Side-chain swaps in a minibinder against a bacterial acetyltransferase

The starting design was a 65-residue minibinder against bacterial 2,3,4,5-tetrahydropyridine-2,6-dicarboxylate N-acetyltransferase. Every structure and binding effect described here was predicted by computation rather than measured.

Target sequence: MTIGSHTVINREVLLDGRSDLTIGDNVSISEGAVILTLEHDPNSPTFENRGAPVFIGDRVFIGMQALILPGITIGEGAVVAARAVVTHDVAPYTIVAGVPARPIGERSRELTYTLDYRKFLG

Starting binder: NRMNITLDMGEDMVEANIEGKRIRVPFDPKEKSITKMKEFLRQLLKNHGVGKEEIEEEIEKAFSQ

Modelled complex:
Amino acid sequence: MTIGSHTVINREVLLDGRSDLTIGDNVSISEGAVILTLEHDPNSPTFENRGAPVFIGDRVFIGMQALILPGITIGEGAVVAARAVVTHDVAPYTIVAGVPARPIGERSRELTYTLDYRKFLG
Amino acid sequence: NRMNITLDMGEDMVEANIEGKRIRVPFDPKEKSITKMKEFLRQLLKNHGVGKEEIEEEIEKAFSQ
């Protein structure tokens, strides 16, 4: 598993990289978000886990308590709204929300910011 | 007083506590490269403003048993 530069992760986040997790630069992962790369196969007679990698592109914003399922690619600049459950890949610069998450809008492609963990968010 | 930077290695988990922020990283040392996990943790702590010396101290504590 890998994490890029300036990427900031808030409290109570779970990052499961056991089947590979790649997180880009300047990603913001908000409180309570969960990223999974393993899941149980309920049809397995041995209750085996099945892994699928997750890729999170640069400058992605993951909202509070969002859930990213195994095998998901989130394109650069995408936004995952709070409490969304991402069950399919997210195109770059796309805002997704809900359960299951769906596109609800687009983000500016002119993102030039660099995150700093000390920034006041108030 | 910045005392709250720790890495704790449990049975199936690495937990990073960074100024009261708990980040949990499931980890199985028998099937995964410890080297890759250490590099992930170095970058994570660096992104949160932890100094290089403190990073290496915490990694050594967590993985030395």
């Amino acid at each position: 598993m890998t994490i890029g530069s300036h990427t900031v992760i808030n409290r109570e986040v779970l990052l499961d990289g056991r089947s590979d997790l790649t997180i880009g630069d300047n990603v913001s992962i908000s409180e309570g978000a969960v990223i999974l790369t393993l899941e149980h196969d309920p049809n397995s007679p041995t209750f085996e886990n099945r892994g699928a990698p997750v890729f999170i592109g640069d400058r992605v914003f993951i909202g509070m308590q969002a859930l990213i399922l195994p095998g998901i690619t989130i394109g650069e600049g995408a936004v995952v709204a709070a409490r969304a459950v991402v069950t399919h890949d997210v195109a770059p610069y796309t805002i997704v929300a809900g359960v299951p998450a769906r596109p609800i809008g687009e983000r500016s492609r002119e993102l030039t910011y660099t995150l700093d963990y000390r920034k006041f968010l108030g | 007083n910045r005392m709250n930077i720790t890495l704790d290695m449990g049975e199936d988990m690495v937990e990073a506590n960074i100024e009261g922020k708990r980040i949990r990283v499931p980890f199985d040392p028998k099937e995964k490269s410890i080297t890759k996990m250490k590099e992930f943790l170095r970058q994570l702590l660096k992104n949160h403003g932890v100094g290089k010396e403190e990073i290496e101290e915490e990694i050594e504590k967590a993985f030395s048993q």

The binder sat against the target's mostly looped N-terminal stretch. Its third strand, from Lys21 to Pro26, ran alongside the target chain and made backbone hydrogen bonds with target Glu12, Val13 and Leu15. Its first helix laid Met37, Phe40, Gln43, Leu44, Asn47 and His48 against the target segment from Met1 to Ile9. Each round applied one or two swaps to the baseline, meaning the best binder up to that point.

Round 1. Arg22Val and Ile23Leu changed neighbors on the binder's third strand. Arg22 had made a salt bridge and a backbone hydrogen bond with target Glu12, while Ile23 had rested on target Ile9. The pair was predicted to hurt binding badly and was dropped. The binder shifted to a different pose, with Leu23 against target Asp89 and Val22 lacking a lasting partner. Losing the salt bridge may have contributed, but the swaps were not tested separately.

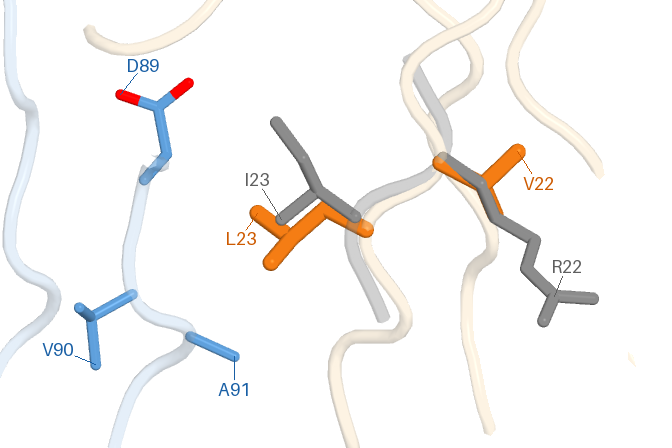
Arg22Val and Ile23Leu near target Asp89, Val90 and Ala91, with the old binder laid onto the new pose (old side chains gray, new ones orange, target residues blue). Throughout, dashed lines are the polar contacts of just the one model drawn; only those that persist from model to model count as bonds in the text.

Round 2. Val25Tyr replaced a small strand residue that had touched target Met1. In terms of predicted binding, it was a long step backward from the baseline, so valine stayed. The variant could not be placed reliably on the target. The tyrosine ring was probably too large for the space that valine filled.

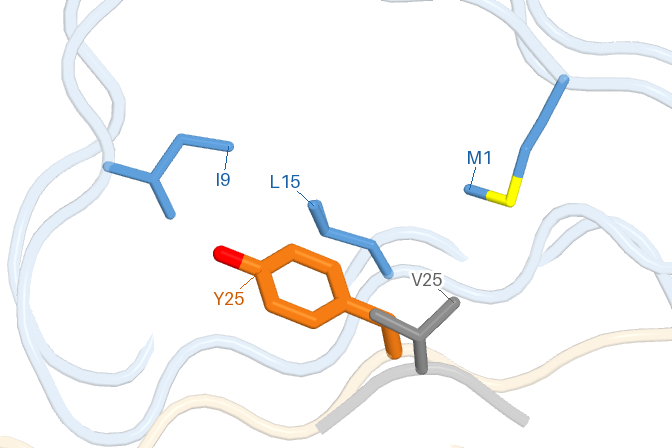
Val25Tyr laid onto the earlier pose, with target Met1, Ile9 and Leu15.

Round 3. His48Arg altered the first helix, where histidine had lain against target Val8 and Ile9 and hydrogen-bonded to the latter's backbone. When it was introduced, the modelled complex was much weaker, and the swap was discarded. No dependable pose emerged. A long, positively charged side chain may have fitted poorly beside these nonpolar residues.

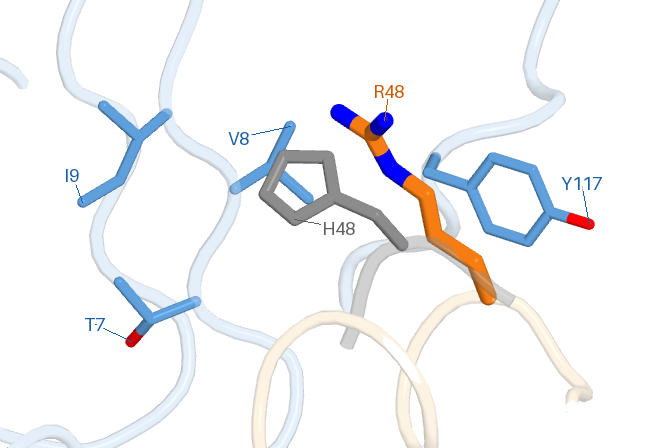
His48Arg laid onto the earlier pose, with target Thr7, Val8, Ile9 and Tyr117.

Round 4. Arg24Met changed a strand residue whose backbone had paired with target Val13 and Leu15. For this variant, computed affinity fell steeply, and the baseline stood. The binder docked differently, with Met24 only grazing target Ala91. Methionine can form the same backbone bonds, so the old contacts did not explain the loss.

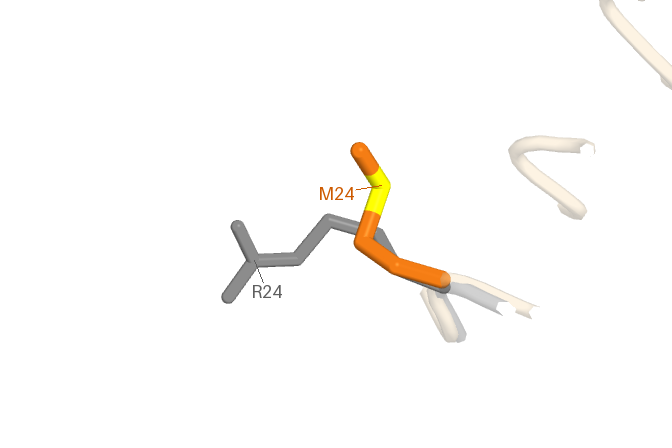
Arg24Met, with the old binder laid onto the new pose.

Round 5. Gln43Ile replaced a polar helix residue that had leaned on target Ile3 and Gly4. The model suggested that it left affinity higher than before, and it joined the baseline. Ile43 packed against target Ile3, and binder Pro26 gained a backbone hydrogen bond with target Gly17. A branched hydrocarbon probably suited the target's isoleucine better than an amide, which is costly to remove from water.

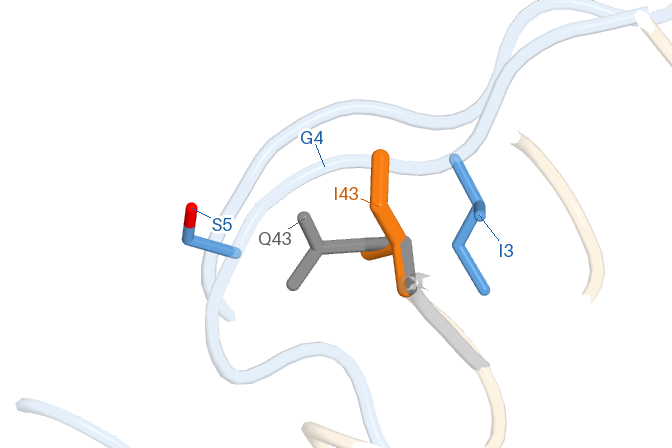
Gln43Ile with target Ile3, Gly4 and Ser5.

Round 6. Arg24Trp and Asn47Trp put large rings on the strand and the helix. Arg24 had paired with target Val13 and Leu15, and Asn47 had hydrogen-bonded to the backbone of target Gly4, His6 and Thr7. On evaluation, this binder was predicted to bind far more weakly than the baseline and was set aside. Its position on the target was uncertain. Tryptophan probably could not reproduce asparagine's bonds, although either swap could have caused the loss.

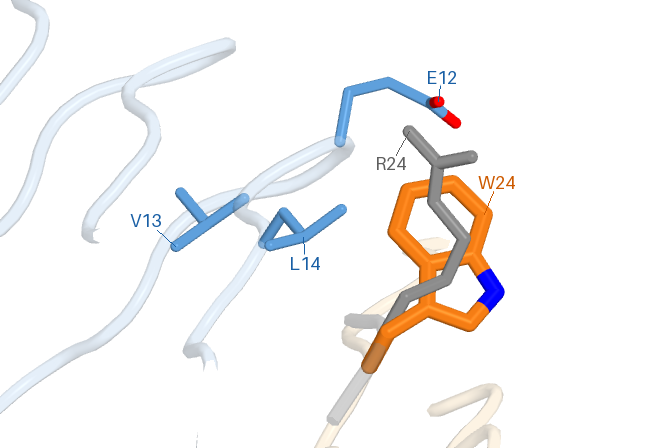
Arg24Trp laid onto the earlier pose, with target Glu12, Val13 and Leu14.

Round 7. Arg22Met and Asn47Gln changed the binder's partner for target Glu12 and its link to the backbone of target Gly4, His6 and Thr7. Together they greatly hurt predicted binding, and neither was kept. The model found no convincing arrangement. Methionine lacks the charge for a salt bridge, and glutamine holds its amide one carbon farther out, so either was a plausible cause.

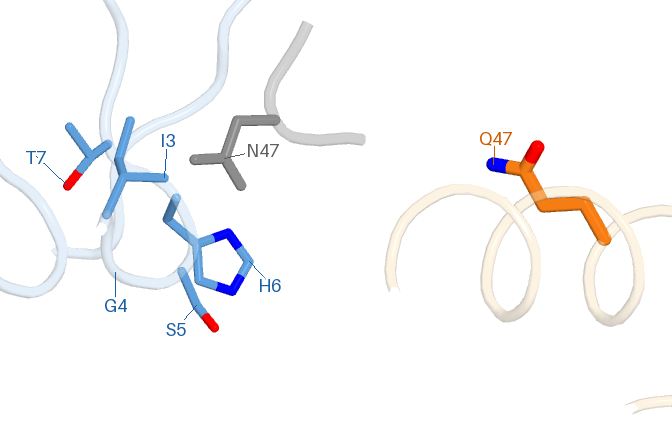
Asn47Gln laid onto the earlier pose, with target Ile3 through Thr7.

Round 8. Pro26Val came with Phe40Met. On the strand, Pro26 had touched target Leu14, Asp16 and Arg18 and bonded to Gly17; on the helix, Phe40 had covered target Met1, Thr2 and Ile3. In terms of computed binding, the pair was a large step backward and was rejected. Val26 made backbone bonds with target Leu15 and Gly17 but packed only against Arg18, while Met40 reached only target Ile3. Binder Val25 and Asp28 gained contacts with target Leu15 and Arg18, respectively, but thinner packing at the swapped sites apparently outweighed the gains.

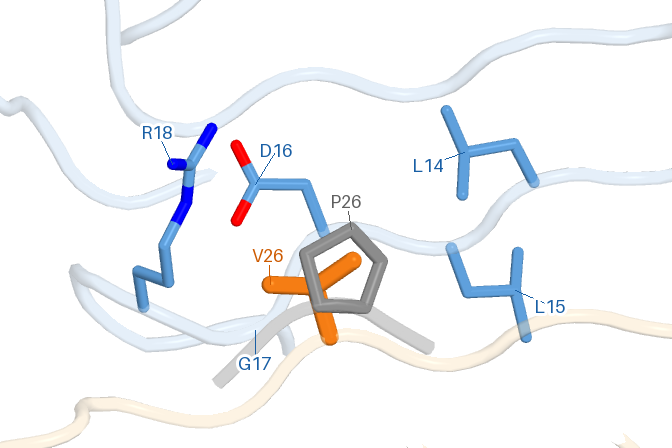
Pro26Val with target Leu14 through Arg18.

Round 9. Arg22Phe put an aromatic ring in place of the arginine paired with target Glu12. With this swap, the predicted complex was far weaker, so the baseline was unchanged. No trustworthy pose was found. An uncharged ring presumably offered the glutamate nothing to replace the salt bridge.

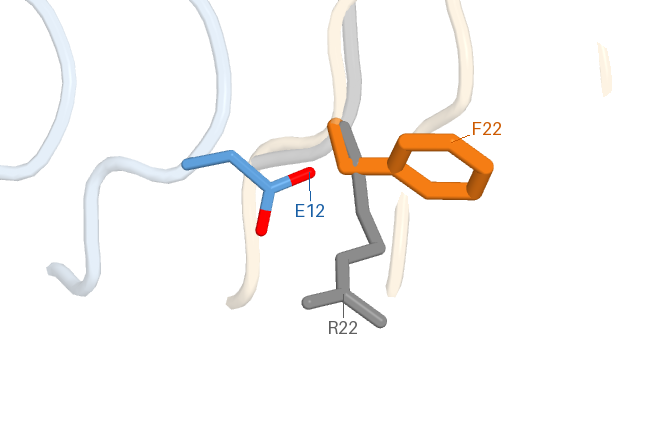
Arg22Phe laid onto the earlier pose, with target Glu12.

Round 10. Arg22Glu reversed the charge of the same strand residue opposite target Glu12. For this variant, expected affinity dropped sharply, and arginine was retained. The binder had no well-defined placement. Two carboxylates may have repelled each other, though the neutral replacements suggested that losing the positive charge was damaging enough.

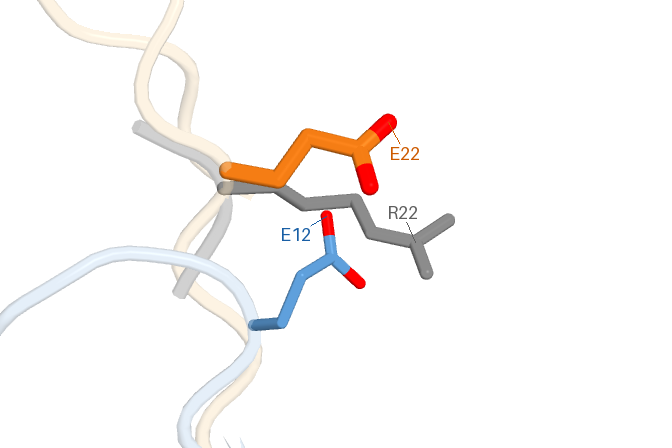
Arg22Glu laid onto the earlier pose, with target Glu12.

Round 11. Asn47Tyr enlarged the helix residue that had bonded to the backbone of target Gly4, His6 and Thr7. The model put affinity much lower than before, and the swap was left behind. It gave no reliable pose. A short amide can both donate and accept hydrogen bonds close to the helix, a geometry that tyrosine probably could not match.

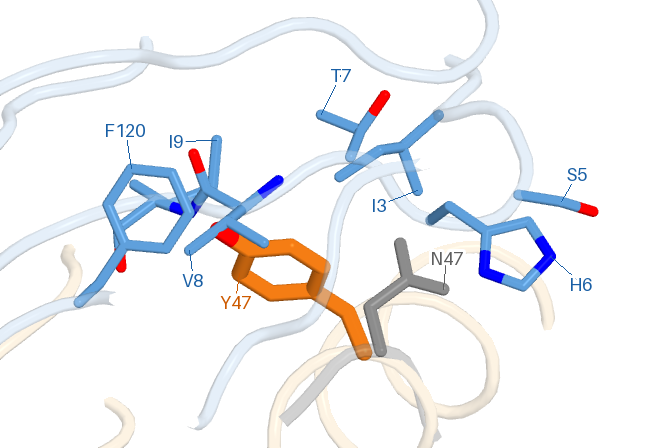
Asn47Tyr laid onto the earlier pose, with target Ile3, Ser5 through Ile9, and Phe120.

Round 12. Phe40Trp widened the helix ring that had lain over target Met1, Thr2 and Ile3. Once evaluated, this binder was expected to bind much more weakly than the baseline, so phenylalanine stayed. The complex could not be modelled with confidence. The larger indole may have crowded a site that fitted a single ring.

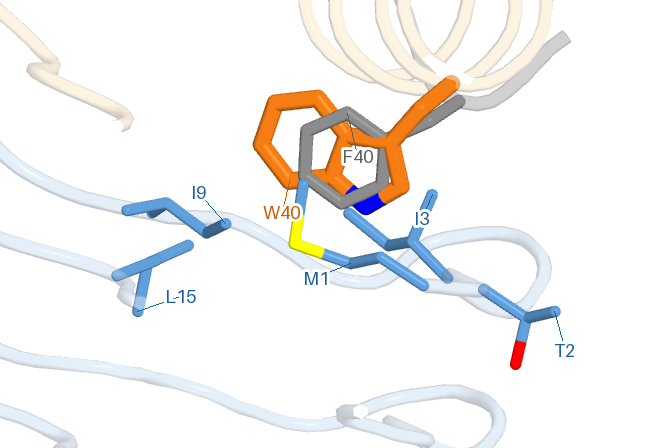
Phe40Trp with target Met1, Thr2, Ile3, Ile9 and Leu15.

Round 13. His48Gln replaced the histidine that had touched target Val8 and Ile9 and bonded to the Ile9 backbone. It made little difference to predicted binding and was not adopted. Gln48 only brushed target Ile9, but binder Lys21 bonded to that residue's backbone and touched target Asn10, and binder Ile43 reached target Thr2. Binder Val25, Pro26 and Phe40 lost their links to target Met1, Gly17 and Ile3, respectively. The gains and losses seemed to cancel.

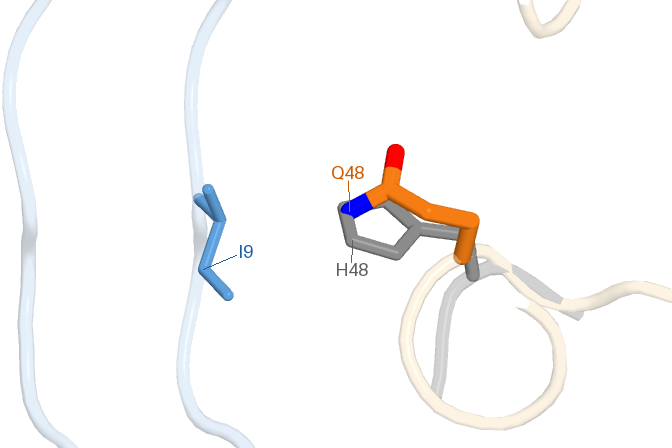
His48Gln with target Ile9, the old binder laid onto the new pose.

Round 14. Pro26Leu changed the strand proline that had contacted target Leu14, Asp16 and Arg18 and bonded to Gly17. In terms of predicted binding, it improved on the baseline and was carried forward. Leu26 kept those contacts and added a backbone hydrogen bond with target Leu15, while binder Asp28 settled against target Arg18. Unlike proline, leucine has a backbone NH to donate, which probably extended the strand pairing. Valine had made that bond too in round 8, but with less packing and alongside Phe40Met.

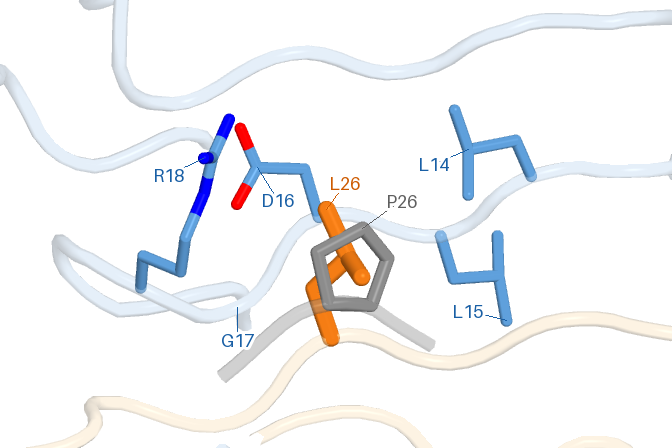
Pro26Leu with target Leu14 through Arg18.

Round 15. Arg24Leu and His48Leu made two polar sites hydrophobic. Arg24 had paired with target Val13 and Leu15, and His48 had engaged target Val8 and Ile9. When both were introduced, the computed complex was weaker, and the baseline held. Leu24 preserved the backbone bonds and touched target Leu14, but binder Leu26 lost that same contact. Leu48 only skimmed target Val8, Ile9 and Tyr117, without histidine's hydrogen bond. One leucine may have merely taken over an existing contact while the other loosened the helix's hold.

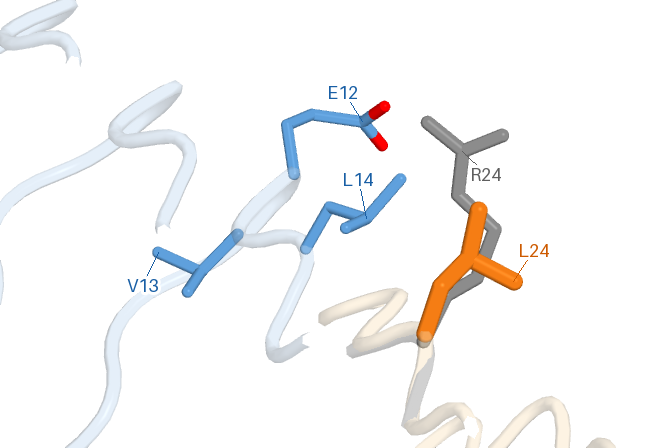
Arg24Leu with target Glu12, Val13 and Leu14.

Round 16. Met37Ala shortened a side chain on the first helix, and Glu54Gln removed a charge from the second. In this baseline, neither old residue had consistently touched the target. The model suggested that the pair raised affinity, and both entered the baseline. Ala37 lightly touched target Met1, Gln54 made no lasting contact, and binder Asp28 eased away from target Arg18. These contacts did not explain the gain, and neither swap could be credited alone.

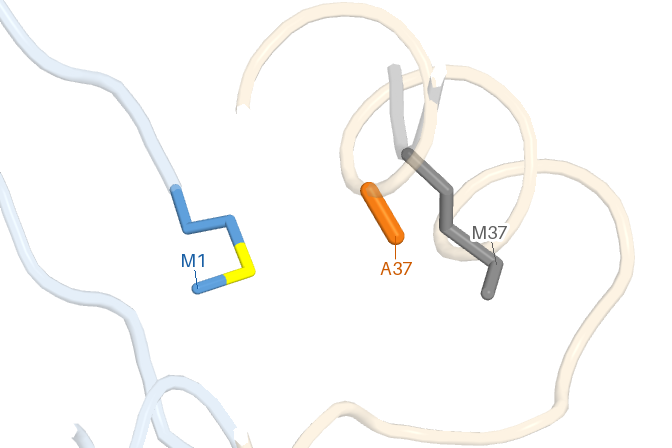
Met37Ala with target Met1.

Round 17. Ile23Val trimmed the binder strand residue resting on target Ile9, while Phe40Arg replaced the ring that now contacted target Met1, Thr2, Ile3, Leu15 and the target's own Ile23. On evaluation, this binder was predicted to bind far more weakly than the baseline and was dropped. No credible pose resulted. Burying a charge among mostly nonpolar residues was a likely cause, though the smaller valine may have contributed.

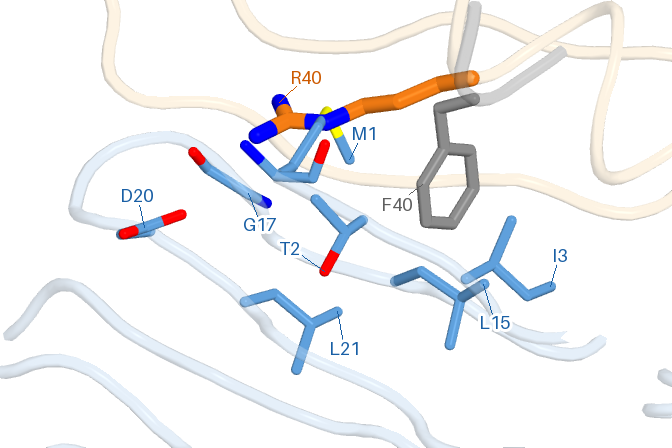
Phe40Arg laid onto the earlier pose, with target residues including Met1, Thr2, Ile3 and Leu15.

Round 18. Asp28Val changed a binder loop residue that had only grazed target Arg18. For this variant, predicted affinity stayed about level, and aspartate was kept. Val28 packed against target Arg18, perhaps trading a weak charge attraction for a nonpolar contact of similar worth.

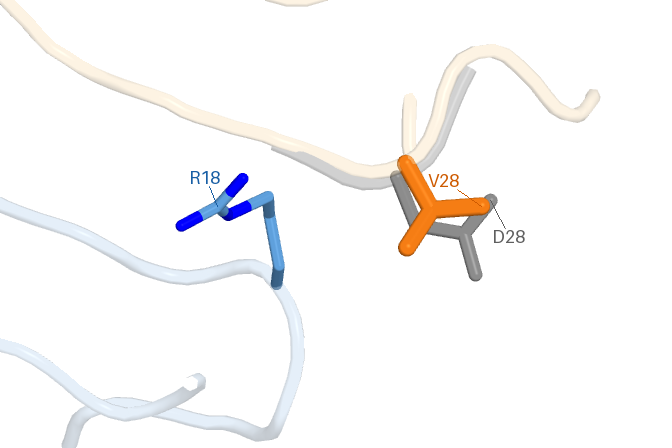
Asp28Val with target Arg18.

The best design was the baseline from round 16, carrying Pro26Leu, Met37Ala, Gln43Ile and Glu54Gln. It was predicted to bind far better than the start, and its interface was modelled with confidence.

Final binder: NRMNITLDMGEDMVEANIEGKRIRVLFDPKEKSITKAKEFLRILLKNHGVGKEQIEEEIEKAFSQ

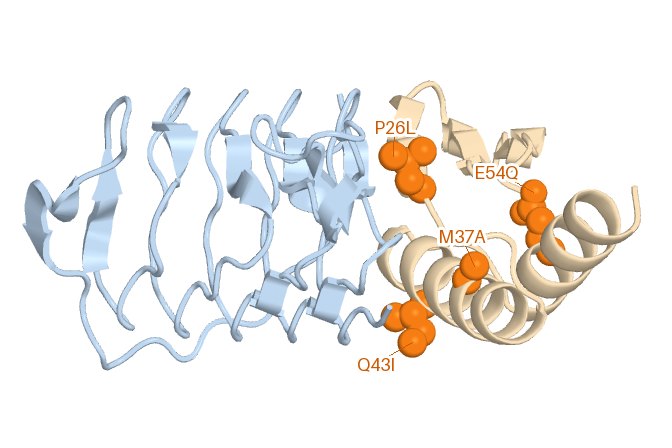
The final complex, with the target pale blue, the binder pale orange and the side chains that differ from the start as orange spheres.

The predictions favored a binder whose strand paired with the target backbone through positions 22, 24 and 26. They preferred arginine at 22, opposite target Glu12, and leucine at 26, which combined a free backbone NH with broad packing. Arginine also fared best at 24, for unclear reasons, and the aliphatic Ile23 and Val25 covered target Ile9 and Met1.

On the binder's helix, they favored phenylalanine at 40, isoleucine at 43 against target Ile3, and asparagine's short amide at 47 against the target's loop backbone. Binder Leu44 touched target Ile9 but was never varied, and position 48 accepted histidine or glutamine. The predictions argued against losing the positive charge at 22, adding larger rings at 25, 40 or 47, and placing arginine at 48 or, less certainly, at 40.